Side-chain swaps in a nanobody against a YecA family protein

The target, a YecA family protein from Roseobacteraceae (possibly just one domain of it): MDQSDQELDRLNALLHALPAENMPMALSELDGYIVGVLACPEMIPPSEWLPQVWGETGEAEFPDQQSAEETVGAVMAHYNSVVEAITGSLWVEPIY

The starting nanobody: EVQLVESGGGLVQAGGSLRLSCVASGITYTLNYMAWYRQPPGNERDWVATILYGIKTYADSVKGRFTVSRDNAKNTLYLQMNSLEPEDTATYYCWDYDAKIWGQGTLVTVSS

Here is the predicted structure of the unmutated complex.
């Protein structure tokens, strides 16, 4: 079983568990958002972009600290995997 | 160095409200992963509320009455306490999970 597929399924479930009234991002929106964040000429730190995942206000109440840590961790892990994918796809072929 | 300084404690009647502040000082400081704890007289510190990148969580005993928030422009974490009960009497501390430091505490006394 592909470990990255399991991680994406879990992330999707965590995003769907967010309070719907906050209008949180779906997984497809998160992907585009992360790509947009990474495309900026200046680095945007997690303190600035992470809160927007939870909704327009950048705030959300979670039922417990464990679920909050798991959700933030899953989003950060996905962000890092996108960084790795973009870095690995950047390449200059030799010219002879 | 990073330091946390709580303020806003005092004596209040049951049913009243109080707002605590925790001001962070240091070179560059963000309030991304912070908590409020409280220590009732003669007891251990109990968790009250956490804020983690905008996510808020609360102990069951304070849900619906307490609200944690932050103002990054002022480097300040807040705890708004409403509908206070005598059981809320404690010294309240802020905690920074990243820096692993406590503030000095601010005493809240709720009279019946």
């Amino acid at each position: 079983m592909d470990q990255s597929d399991q991680e994406l399924d879990r992330l999707n479930a965590l995003l769907h568990a967010l309070p719907a009234e906050n209008m949180p991002m779906a997984l497809s929106e998160l992907d585009g958002y992360i790509v947009g964040v990474l495309a900026c000429p200046e680095m945007i730190p997690p303190s600035e972009w992470l809160p927007q995942v939870w909704g327009e206000t950048g705030e959300a109440e979670f039922p417990d600290q464990q679920s909050a840590e798991e959700t933030v961790g899953a989003v950060m892990a996905h962000y890092n995997s996108v960084v790795e994918a973009i870095t690995g796809s950047l390449w200059v072929e030799p010219i002879y | 160095e990073v330091q946390l300084v709580e303020s806003g404690g005092g004596l209040v009647q049951a049913g009243g409200s109080l707002r605590l502040s925790c001001v962070a000082s240091g070179i560059t400081y963000t309030l991304n992963y912070m908590a409020w704890y409280r220590q009732p007289p003669g007891n251990e510190r109990d968790w009250v509320a956490t804020i983690l990148y905008g996510i808020k969580t609360y102990a069951d005993s304070v849900k619906g009455r307490f609200t944690v928030s932050r103002d990054n422009a002022k480097n300040t974490l807040y705890l708004q306490m409403n509908s206070l009960e005598p059981e809320d009497t404690a010294t309240y501390y802020c905690w920074d999970y990243d820096a692993k430091i406590w503030g000095q505490g601010t005493l809240v006394t709720v009279s019946s």

The site on the target combined helical residues (Pro46, Ser47, Leu50, Pro51, Trp54, Gln65, Ala68, Glu69, Thr71 and Val72) with a loop running from Gly58 to Asp64. Numbering is sequential along each chain, with no antibody scheme applied. All structures and binding effects here were computed, and none was measured. Each swap was made on the best design so far, which I'll call the working design.

The interface after L52P, in the binder's CDR2, was predicted to be far less stable. Leu52 had rested against the target's Ala68, Glu69 and Val72, and the proline version had no reliable binding pose. Proline has less reach and restricts the backbone, so it may have disturbed both the packing and the loop.

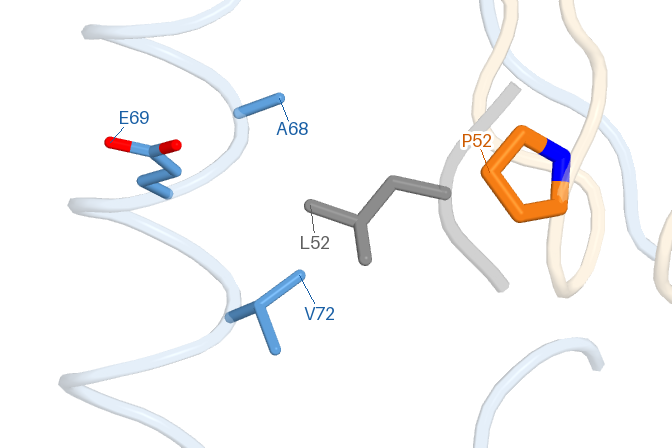
L52P beside target Ala68, Glu69 and Val72, with the old side chain gray, the new one orange and target residues blue. Only one of the repeated predictions is pictured each time, with dashes for its possible hydrogen bonds; a bond that most other predictions lack is treated as absent in the text.

Once N32G and G54I were introduced together, the modelled interaction weakened sharply, and the binder could not be placed with confidence. Asn32 in CDR1 had touched the target's Ser47, while Gly54 in CDR2 had made a backbone hydrogen bond with its Ala60. A bulky, branched residue could strain that glycine position, but the two effects were not separated.

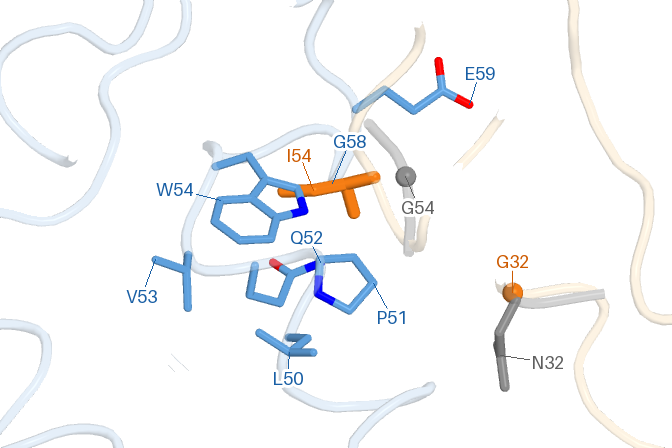
N32G and G54I laid onto the earlier design's pose, with target Leu50 through Trp54, Gly58 and Glu59.

Y33G, in CDR1, gave a much weaker predicted binder with no dependable pose. Tyr33 had hydrogen-bonded to the target's Gln65 and Glu69, and glycine had no side chain to offer them.

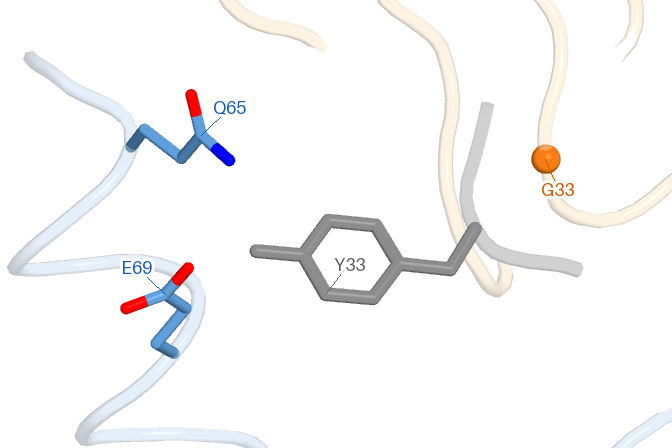
Y33G with target Gln65 and Glu69.

The computed affinity with Y53T trailed that of the working design. In CDR2, Tyr53 had lain against the target's Pro46, Ser47 and Leu50. Threonine kept the Leu50 contact and the backbone hydrogen bond to target Trp54, but was apparently too small to cover the rest of the patch.

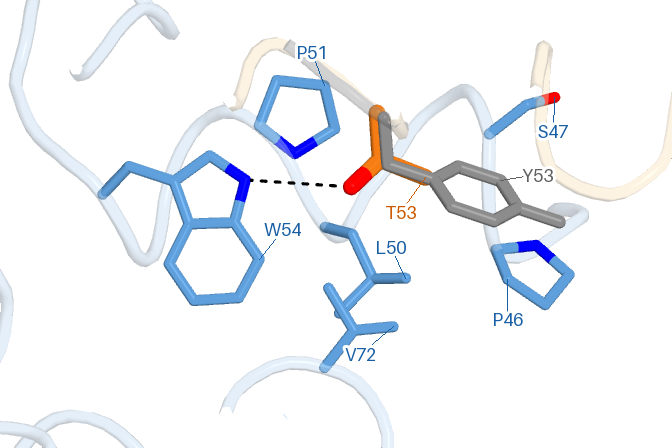
Y53T among target Pro46, Ser47, Leu50, Pro51, Trp54 and Val72.

For predicted binding, Y33M was highly detrimental, and no convincing complex emerged. Methionine is long and flexible, but it lacks a hydroxyl to take over tyrosine's bonds to the target's Gln65 and Glu69. Bulk alone did not seem to be enough.

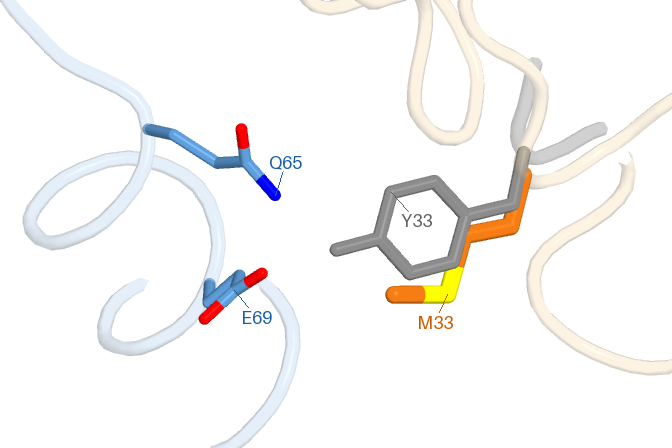
Y33M beside target Gln65 and Glu69.

With N32S and Y33N, the design likely ranked far below the working design as a binder. Its pose was too uncertain to say what replaced the old contacts with target Ser47, Gln65 and Glu69. Asparagine can hydrogen-bond but is much shorter than tyrosine, so reach may have been the trouble, though the serine could also have contributed.

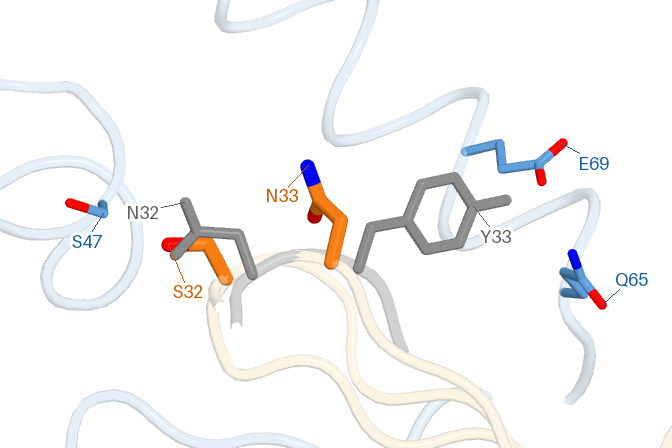
N32S and Y33N near target Ser47, Gln65 and Glu69.

The modelled interface after L52Q and Y53E was much less stable, with no trustworthy pose. The original pair had covered a largely nonpolar stretch of the target, including Pro46, Leu50, Ala68 and Val72. Burying polar groups there would be costly, and a new negative charge probably suited this acidic target poorly.

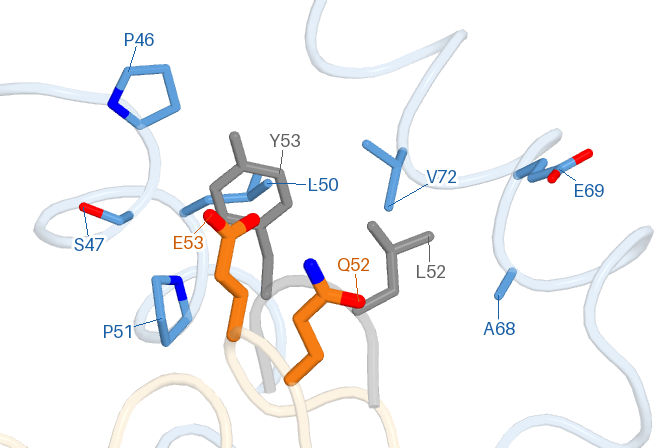
L52Q and Y53E with target Pro46, Ser47, Leu50, Pro51, Ala68, Glu69 and Val72.

Once I55L was introduced in CDR2, the predicted interaction strengthened, and this became the working design. Isoleucine had nestled against the target's Trp54, Phe62 and Ala68, whereas leucine touched only Trp54 and Ala68 in this model. The contacts did not explain the gain. Leucine branches farther from the backbone, and may simply have fitted this hydrophobic pocket more comfortably.

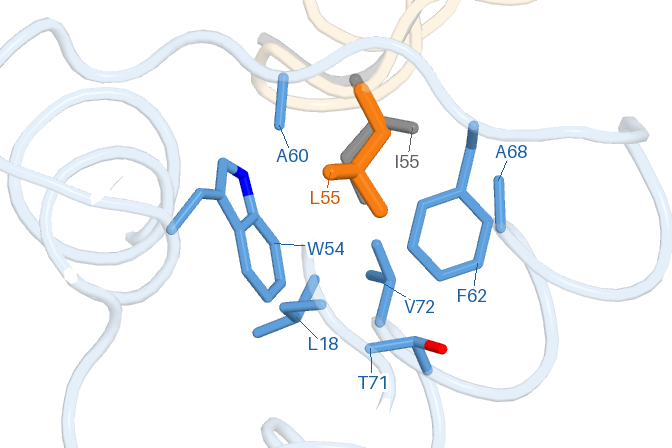
I55L among target Leu18, Trp54, Ala60, Phe62, Ala68, Thr71 and Val72.

As a variant of that working design, T57D was a weaker predicted binder. Thr57 in CDR2 had packed against the target's Phe62 and Asp64, but aspartate only grazed those residues and Pro63. Repulsion from Asp64 and the loss of threonine's methyl group were both plausible causes.

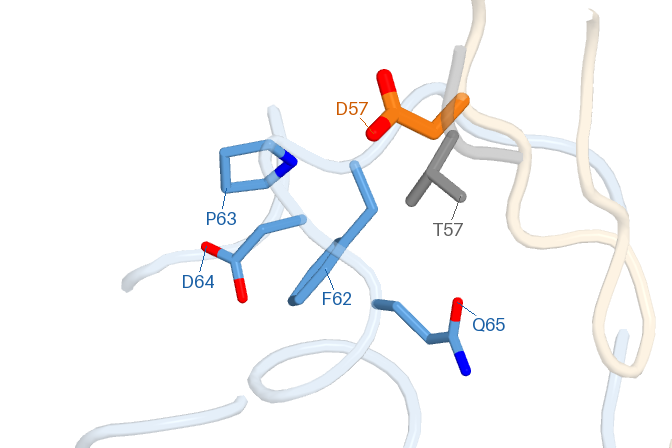
T57D beside target Phe62, Pro63, Asp64 and Gln65.

The expected affinity with T30R and T50I exceeded that of the working design, so both swaps were carried forward. In CDR1, Arg30 touched and hydrogen-bonded to the target's Ser47, as threonine had. In CDR2, Ile50 gave up a hydrogen bond to target Gln65 but still packed against it. Meanwhile, the binder's Thr57 traded packing on target Phe62 for hydrogen bonds to the backbone of Phe62 and Pro63. Positive charge near an acidic surface might have helped, as might extra nonpolar bulk, but neither swap was tested alone.

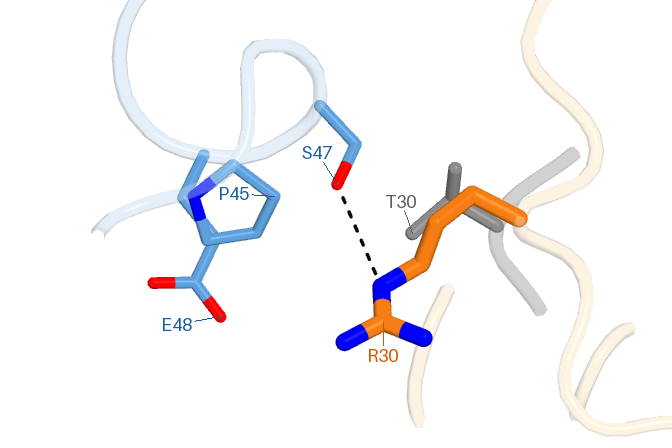
T30R near target Pro45, Ser47 and Glu48.

L55V was strongly detrimental to modelled binding. In the current working design, Leu55 reached the target's Trp54, Phe62, Ala68 and Thr71, and valine fell short of Thr71. Hydrogen bonds from binder Thr57 to the target's Pro63 backbone, and from Tyr97 in CDR3 to target Gln65, also disappeared. An underfilled pocket may have loosened the surrounding interface.

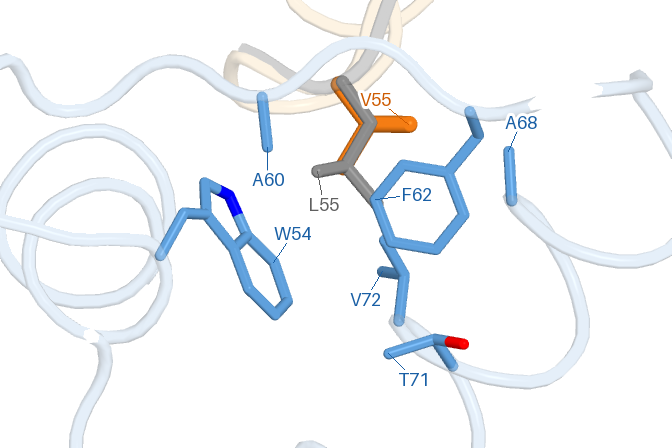
L55V among target Trp54, Ala60, Phe62, Ala68, Thr71 and Val72.

With Y33H, the binder was predicted to rank below the working design. Histidine kept the hydrogen bond to target Gln65 but lost tyrosine's bonding and packing with Glu69. The binder's Thr57 and Tyr97 lost their hydrogen bonds to the target too. A smaller polar ring seemed able to do only part of tyrosine's job.

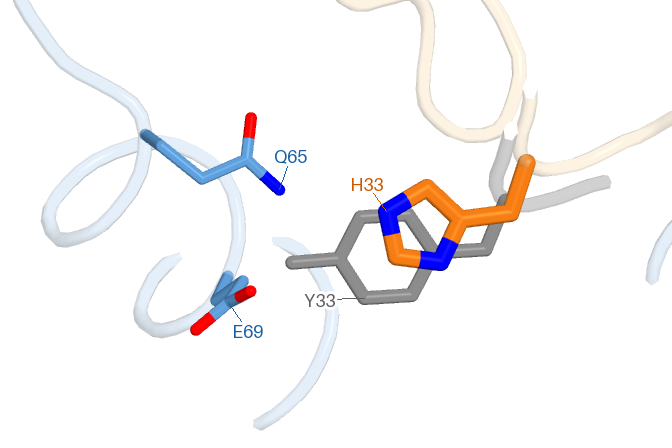
Y33H with target Gln65 and Glu69.

The interface after I50L and L55P was computed to be far less stable, and no pose could be trusted. Ile50 had leaned on the target's Gln65, and Leu55 had filled the pocket by its Trp54 and Phe62. I would suspect the proline, which could both empty the pocket and distort CDR2, but the pairing left that unproven.

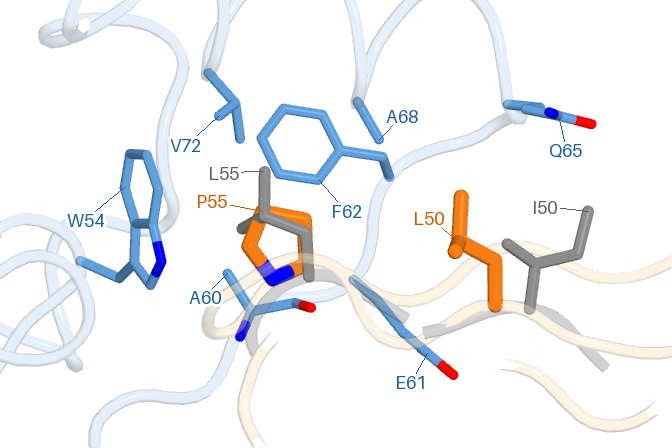
I50L and L55P with target Trp54, Ala60, Glu61, Phe62, Gln65, Ala68 and Val72.

Once T57V was introduced, the modelled interaction grew stronger, and this became the working design. Valine, much like threonine with a methyl in place of the hydroxyl, gave up the hydrogen bonds to the target's Phe62 and Pro63 backbone. It kept the Asp64 contact and packed against Phe62. Together with the aspartate result, this suggested that nonpolar packing was worth more here than polarity.

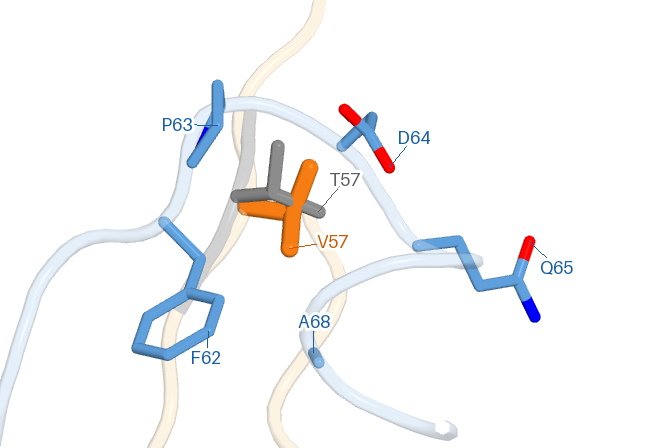
T57V beside target Phe62, Pro63, Asp64, Gln65 and Ala68.

Combining Y33F and Y53L produced a much weaker predicted binder. Phe33 still touched the target's Glu69 but, with no hydroxyl, could not hydrogen-bond to it or to Gln65. Leu53 kept the target Ser47 contact and the backbone bond to Trp54, while losing Pro46, Leu50 and Val72. Binder Asn32 also left Ser47, and Tyr97 lost its bond to Gln65. Either swap could have driven the decline.

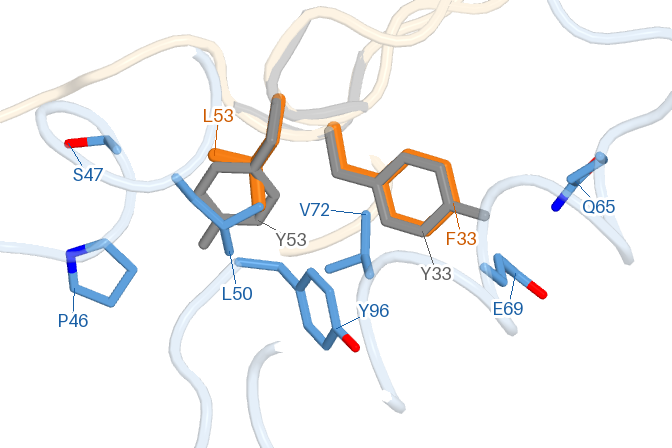
Y33F and Y53L with target Pro46, Ser47, Leu50, Gln65, Glu69, Val72 and Tyr96.

The predicted affinity with Y33G, now tried on the updated working design, fell far behind it. Glycine made no consistent contact where tyrosine had engaged the target's Gln65 and Glu69, and binder Asn32 slipped off target Ser47. The gains elsewhere had evidently not made this tyrosine dispensable.

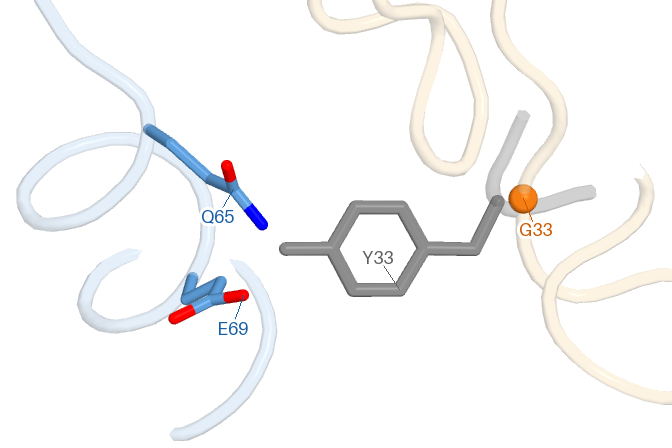
Y33G next to target Gln65 and Glu69.

The best design overall carried T30R, T50I, I55L and T57V. It had a confidently modelled interface and ranked far above the start as a predicted binder.

Its sequence: EVQLVESGGGLVQAGGSLRLSCVASGITYRLNYMAWYRQPPGNERDWVAIILYGLKVYADSVKGRFTVSRDNAKNTLYLQMNSLEPEDTATYYCWDYDAKIWGQGTLVTVSS

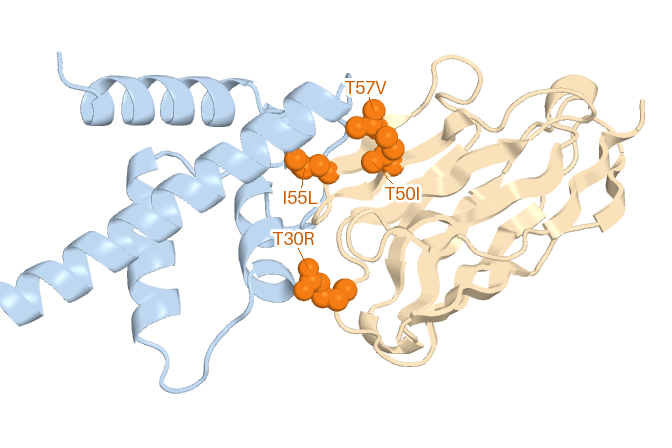
The final complex, with the target pale blue, the binder pale orange and side chains that differ from the start as orange spheres.

For this target, the predictions favored a mostly nonpolar CDR2 surface. That meant binder Leu52 against target Ala68, Glu69 and Val72, a broad ring at binder position 53 over target Pro46, Ser47 and Leu50, and leucine at 55 in the pocket formed by target Trp54, Phe62, Ala68 and Val72. Valine at 57 suited the target's Phe62 and Asp64. Ile50 and Arg30 were supported only as a pair, and Arg30 was not among the final model's contacts.

The predictions also favored keeping binder Tyr33, apparently because it had both the reach and the hydroxyl to engage target Gln65 and Glu69. Binder Gly54 and Lys56 made backbone hydrogen bonds to the target's loop, Lys56 formed a salt bridge with its Glu59, Tyr58 touched its Glu61, and Tyr97 bonded to its Gln65, though none of these was swapped alone. On this evidence, I would avoid replacing Tyr33, shrinking the binder's side chains at 53 or 55, and putting proline or acidic residues into the CDR2 contact surface.